Shaping a small helical binder for a gamma-glutamylcyclotransferase

An arginine, long and positively charged, sits in a loop of this gamma-glutamylcyclotransferase from Bacillota, just after an aspartate and a proline. That loop forms one part of the binding site. The other is a stretch of helix and loop where leucines and a valine alternate with acidic residues.

The target sequence is: MENAIFVYGSLMTGFWNYDKSLNGHVKQVIPAKVRGSLYHLAHKGYPALISGDDWVYGEYMEVNNLEDLKPILNKIESYYGPNDPRNEYNHILMPIYNLENEVIGQAPVYHYNADLDVEFLNKRIYIPHGSWRQFMEEK

The starting binder, 75 residues long, is: GLSPEEEQEEWERDVLEYLLEKMRKLLRRIQNGEATPIVVGVFRFYYAKFREHLPRYAALGDALHDRVAAVLAAQ

Predicted complex (target, then binder):
Amino acid sequence: MENAIFVYGSLMTGFWNYDKSLNGHVKQVIPAKVRGSLYHLAHKGYPALISGDDWVYGEYMEVNNLEDLKPILNKIESYYGPNDPRNEYNHILMPIYNLENEVIGQAPVYHYNADLDVEFLNKRIYIPHGSWRQFMEEK
Amino acid sequence: GLSPEEEQEEWERDVLEYLLEKMRKLLRRIQNGEATPIVVGVFRFYYAKFREHLPRYAALGDALHDRVAAVLAAQ
């Protein structure tokens, strides 16, 4: 339906999964944020968004055809479809805010199934400022 | 393409392989003394999903569940 997605990790511009999938298919990129809690998964090398009250910063992307991109994006995120017991992330519709705290729409977001990760509590790194881009620049 | 029956069978095979691998790894952790609430909880989640989606393979999932139950009873 909508040709939009919100990304907060390696699918953002300047990161490796953008180059492997979204590059060449994006009409517009808008800095944006969602409500949640952001962690870096030290055991995996990529971030996890879970439920929470922090601002989590990322990019709202209008794409040419989201249905054409979904197979590649879902493979990257280990999402096999609704209710599949193998999902590492769920692909859920969330309110997207601009940087002025105004809702600009709803878009799918890859939301981490932390309850299924037995290493999560021991290996997570909390990102209180909500920016995985900043976290990766500080490394 | 695949018929709906063939798609379901392929999906079940993929899910079976995944769930058995996850449950076996968790059983090994439990057998090695790591029967924490998180580890046992994740095993039980996968077992519930196994029973829900793979009823024709129930004996395989139940065998792993019975082994976990035996370890927990011995503690």

All structures and binding effects here are computed rather than measured, so any of them may be mistaken.

The binder's first two helices each reach both parts of the site: the target's loop around Asp84, Pro85 and Arg86, and its stretch from Asp115 to Leu121. Every residue numbered above 75 belongs to the target, and all others to the binder. Each step makes one change to the baseline, the best design so far.

What happens with leucine in place of Trp11, a first-helix residue that hydrogen-bonds to the target's Asp84? The change is predicted to impair binding severely, and the starting design remains the baseline. The variant has no reliably modelled position on the target. Leucine lacks both the broad ring and its NH donor, so either loss could be responsible.

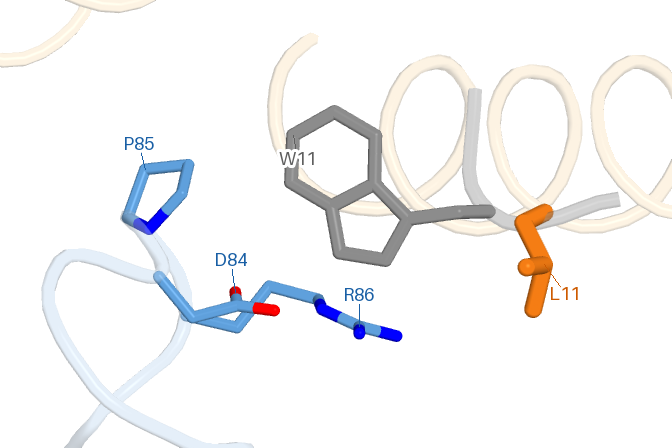
Leucine in place of Trp11, overlaid on the earlier pose near Asp84, Pro85 and Arg86, with the old side chain gray, the new one orange and target residues blue. Here and below, any dashes link polar atoms that lie close in one sampled model; only those that persist from model to model count as bonds in the text.

What about glutamate in place of Tyr18, which lies against the target's Arg86 from the same helix? Predicted affinity decreases sharply, and the change is dropped. Again no trustworthy pose emerges. An acid might seem a natural partner for arginine, but this spot probably needs a ring to cover the side chain more than it needs an opposite charge.

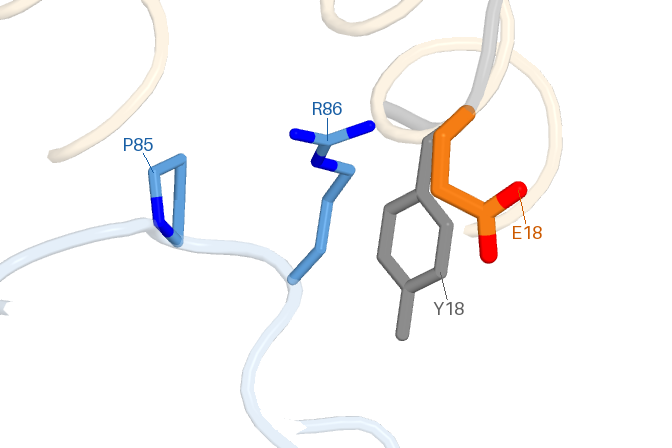
Glutamate in place of Tyr18, overlaid on the earlier pose near the target's Pro85 and Arg86.

How does phenylalanine in place of Tyr18 fare beside that same arginine? It is predicted to improve binding, and this design becomes the baseline. The ring still rests on Arg86, and only the hydroxyl is gone. That polar group may have been costly to bury without a good partner.

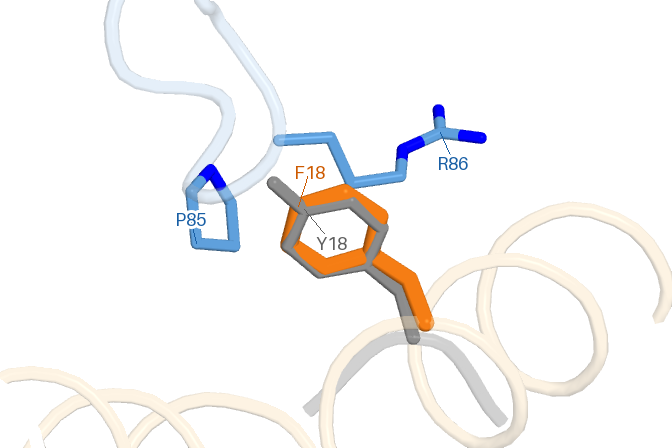
Phenylalanine in place of Tyr18, with the target's Pro85 and Arg86.

What follows from arginine in place of Tyr46, a second-helix residue that only grazes the target's Pro85 and Leu116? Predicted affinity is essentially unchanged, so tyrosine stays. The arginine hydrogen-bonds to the backbone of Pro85 and leans on Leu116, while the binder's Trp11 gains contact with Pro85. The cost of holding a flexible, charged side chain still may cancel these gains.

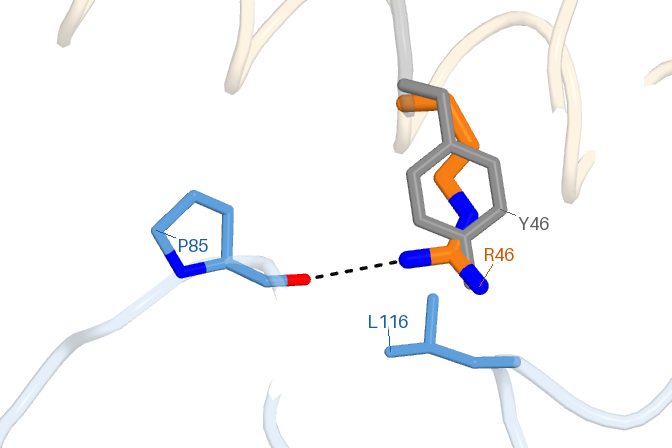
Arginine in place of Tyr46, with the target's Pro85 and Leu116.

What is the effect of alanine in place of Lys49, which touches the target's Pro85 from the second helix? It makes no appreciable difference to predicted binding, and the baseline keeps lysine. Alanine still reaches Pro85, which suggests that the part of the side chain nearest the helix is enough.

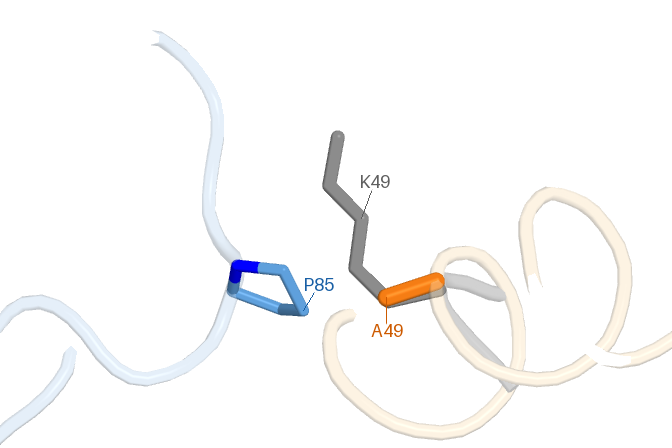
Alanine in place of Lys49, with the target's Pro85.

How does the design respond to methionine in place of Phe18, the ring lying on the target's Arg86? Predicted affinity decreases greatly, and phenylalanine is retained. Methionine still meets Arg86, but the binder's Ile38 loses contact with Leu121 across the site. A flexible, greasy chain seems a poor substitute for a rigid, flat face.

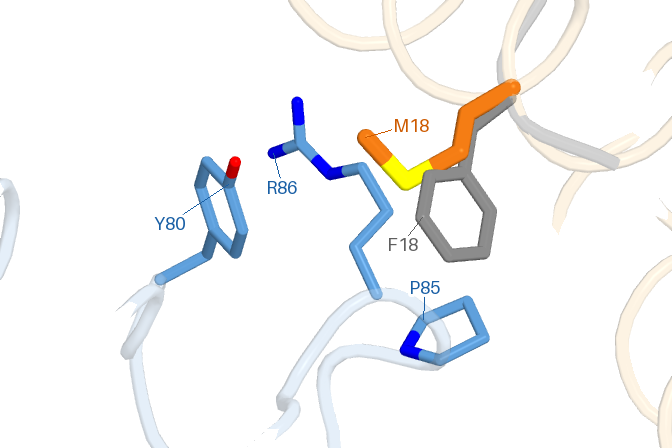
Methionine in place of Phe18, with the target's Tyr80, Pro85 and Arg86.

And histidine in place of Phe18, again opposite Arg86? This is predicted to impair binding heavily and is not kept. Histidine maintains the contact, and the binder's Tyr46 settles against the target's Leu116. Aromatic character alone appears insufficient, perhaps because this smaller, more polar ring is a weaker partner for a positive charge.

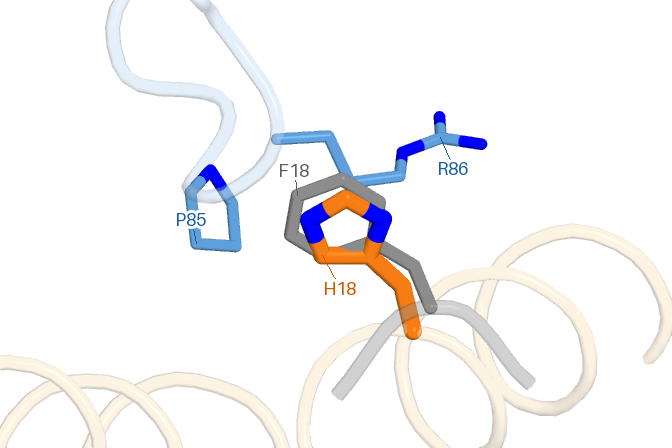
Histidine in place of Phe18, with the target's Pro85 and Arg86.

What comes of alanine in place of Arg29, which forms a salt bridge from the first helix to the target's Glu119? Predicted affinity decreases, so arginine stays. Alanine makes no lasting contact with the target. The binder's Trp11 also stops nestling against Asp84, and Ile38 leaves Leu121. The charge pair probably helps seat the whole binder.

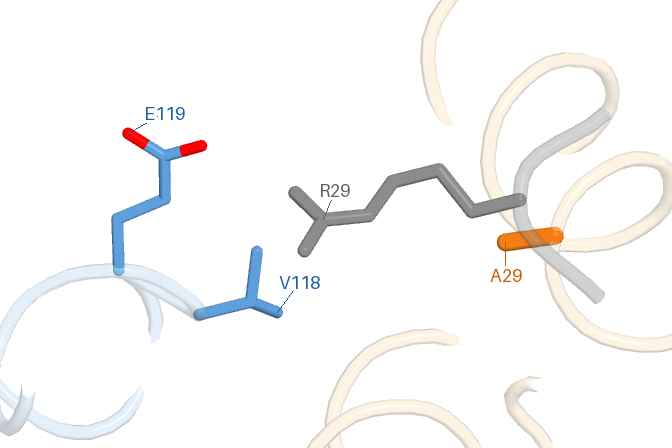
Alanine in place of Arg29, with the target's Val118 and Glu119.

What does methionine in place of Leu26 do, where the first helix just brushes the target's Val118? A large decrease in predicted affinity follows, leaving the baseline as it is. Methionine and the binder's Arg29 both press on Val118, but Val39 loses its hold there, and the close contacts of Ile38 with Leu121 and Trp11 with Asp84 disappear. The longer side chain may claim Val118 at its neighbours' expense.

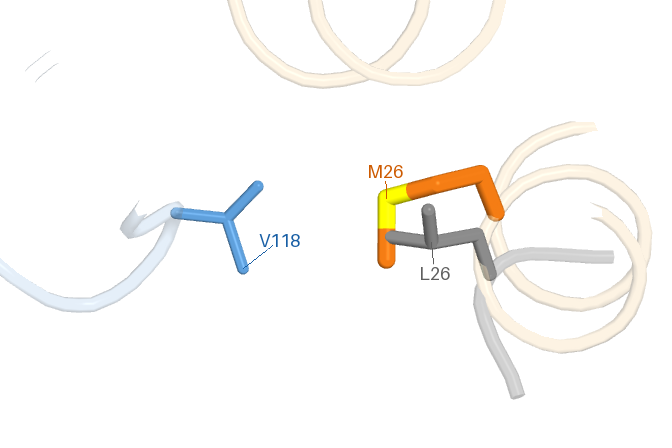
Methionine in place of Leu26, with the target's Val118.

How does tryptophan in place of Phe18 affect a position that rests on the target's Arg86? It is predicted to impair binding, and phenylalanine remains. Tryptophan keeps the arginine contact. Elsewhere, the binder's Leu26 meets Val118, Phe45 meets Asp115, and Tyr46 hydrogen-bonds to the backbone of Leu116. These additions do not explain the loss, though the larger ring may fit less comfortably.

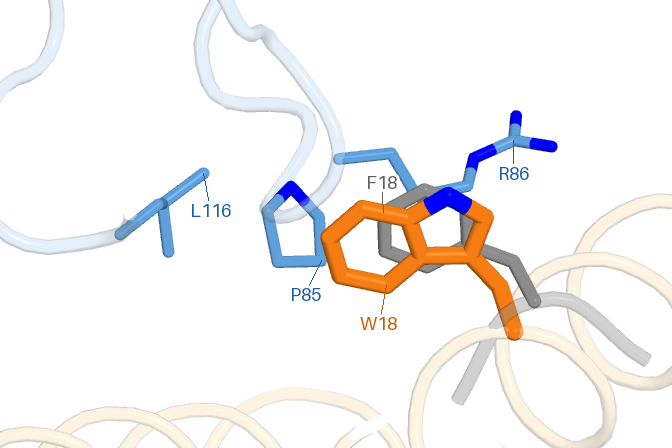
Tryptophan in place of Phe18, with the target's Pro85, Arg86 and Leu116.

What happens with phenylalanine in place of Tyr46, which has only glancing contact with the target's Pro85 and Leu116? Predicted affinity decreases steeply, and the change is discarded. The new ring lies against Leu116, the binder's Trp11 and Val15 reach Pro85, and Phe45 reaches Asp115. Such gains cannot account for the result. Since tyrosine and arginine perform alike here, a tip that can donate a hydrogen bond may be what matters.

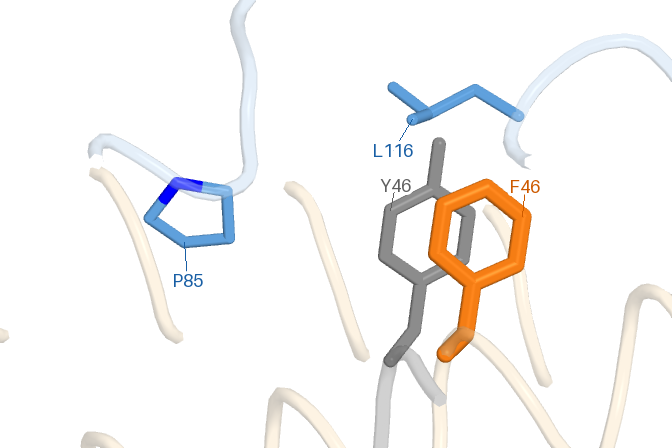
Phenylalanine in place of Tyr46, with the target's Pro85 and Leu116.

What about glutamine in place of Asp14, a first-helix residue at the fringe of the target's Arg86? The change is predicted to impair binding, so aspartate stays. Glutamine hydrogen-bonds to Arg86 and the binder's Arg29 touches Val118, but the binder's Glu34 comes close to the like-charged Glu119. That repulsion, together with the loss of a negative charge near Arg86, could outweigh the new bond.

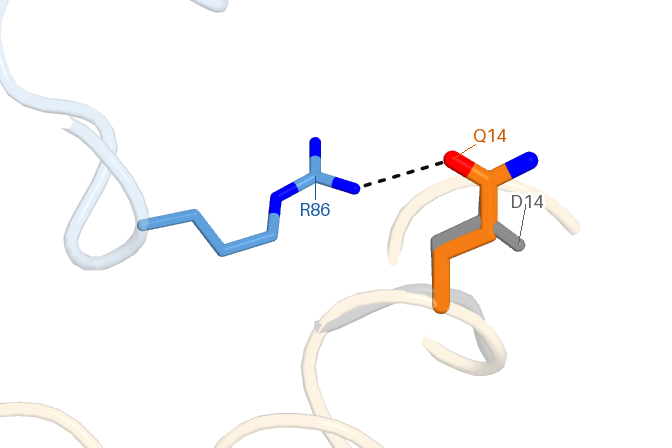
Glutamine in place of Asp14, with the target's Arg86.

How does arginine in place of Phe45 fare, where the second helix leans on the target's Leu116? Predicted affinity increases, and the variant becomes the baseline, carrying both Phe18 and Arg45. The arginine lies along Asp115 and hydrogen-bonds to its backbone. The binder's Trp11 and Val15 also close in on Pro85, and Leu26 on Val118. A long, positive hydrogen-bond donor probably suits this acidic edge better than a nonpolar ring.

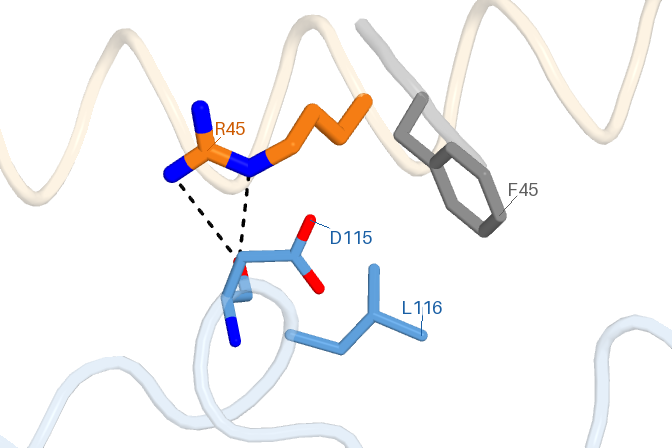
Arginine in place of Phe45, with the target's Asp115 and Leu116.

What is the effect of serine in place of Leu26, which now sits against the target's Val118? Predicted affinity decreases, and leucine is kept. Serine has no stable contact with the target. The binder's Val39 also parts from Val118, and Tyr46 loses the hydrogen bond it makes to the Leu116 backbone in this baseline. A small polar residue likely leaves a gap in the nonpolar cluster.

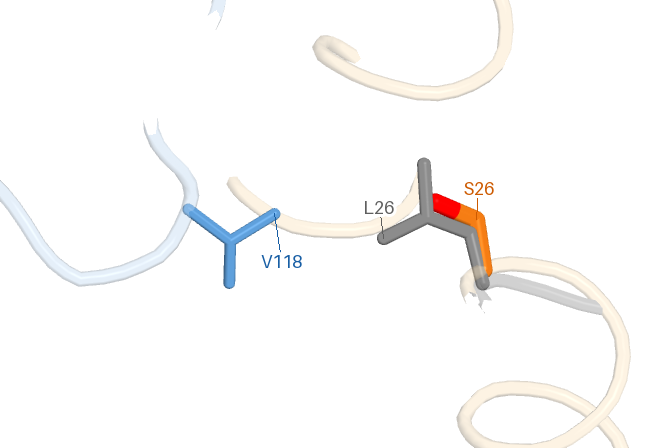
Serine in place of Leu26, with the target's Val118.

And glutamate in place of Leu26, at the same contact with Val118? This too is predicted to impair binding and is set aside. Glutamate scarcely reaches the valine. The binder's Arg45 gains contact with Leu116, but the same Val39 contact and Tyr46 hydrogen bond are lost. Taken with methionine and serine, this suggests that the position needs leucine's branched shape as well as its nonpolar character.

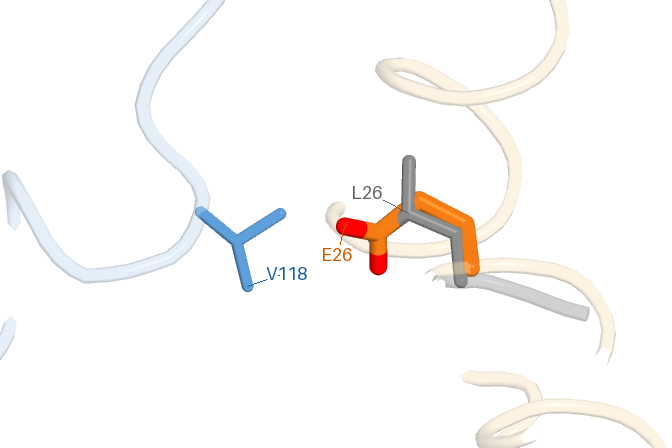
Glutamate in place of Leu26, with the target's Val118.

What follows from glutamate in place of Ala69, a third-helix residue with no regular contact with the target? Predicted binding holds about level, and the baseline keeps alanine. The glutamate also stays clear of the target, presumably too far away for its charge to matter.

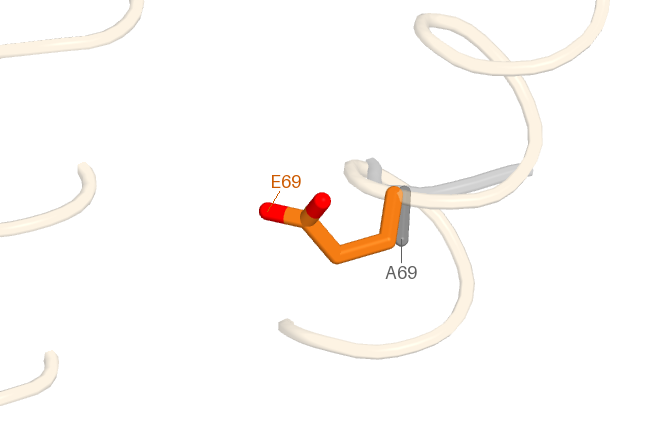
Glutamate in place of Ala69, with no target residue near enough to be drawn.

What does glutamate in place of Phe18 do at the Arg86 contact, now that the binder carries Arg45? It is predicted to impair binding drastically, and phenylalanine stays. As before, the variant cannot be placed on the target with confidence. The gain at position 45 apparently cannot make up for a missing ring here.

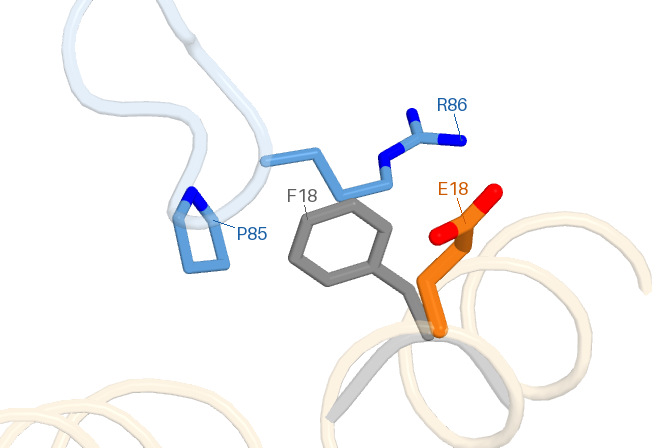
Glutamate in place of Phe18, overlaid on the earlier pose near the target's Pro85 and Arg86.

What comes of isoleucine in place of Val42, which touches the target's Leu116 and Val118 from the second helix? Predicted affinity decreases, so valine remains. Isoleucine keeps both contacts and the binder's Arg45 meets Leu116, but Ile38 comes away from Val118 and Trp11 sits less snugly on Asp84. One extra carbon may be enough to pry open a close fit.

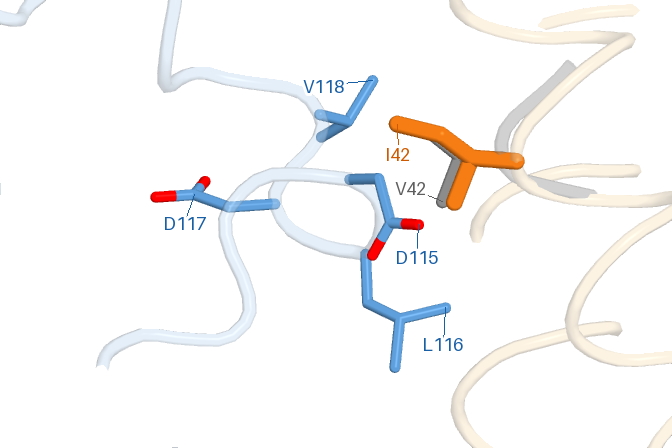
Isoleucine in place of Val42, with the target's Asp115, Leu116, Asp117 and Val118.

The best design overall has phenylalanine in place of Tyr18 and arginine in place of Phe45. Its predicted affinity is far higher than that of the start, and its interface is modelled with confidence.

Its sequence is: GLSPEEEQEEWERDVLEFLLEKMRKLLRRIQNGEATPIVVGVFRRYYAKFREHLPRYAALGDALHDRVAAVLAAQ

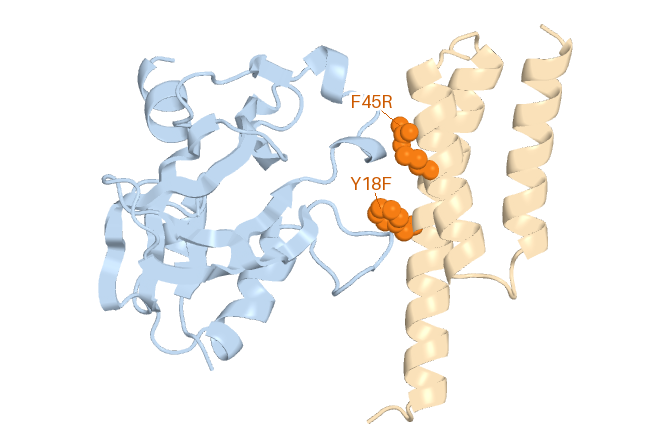
The whole final complex, with the target pale blue, the binder pale orange and the side chains that differ from the start as orange spheres.

At the target's Asp84 to Arg86 loop, the predictions favor tryptophan at binder position 11, hydrogen-bonded to Asp84, and phenylalanine at 18, lying on Arg86. Tyrosine and tryptophan serve less well at 18, and methionine, histidine and glutamate far less well. Aspartate is preferred to glutamine at 14. Val15, Leu19, Lys49 and His53 surround Pro85, though alanine does about as well at 49.

Around the target's Leu116, Val118 and Leu121, the predictions favor a closely fitted nonpolar cluster, with leucine at 26 and valine at 42 beside Ile38 and Val39. At its edges they favor arginine at 29 for Glu119, arginine at 45 for Asp115, and a hydrogen-bond donor such as tyrosine or arginine at 46. They weigh against extra length or polarity in the cluster, against removing the hydroxyl at 46, and against giving up the rings at 11 and 18, even for an acid facing the target's arginine.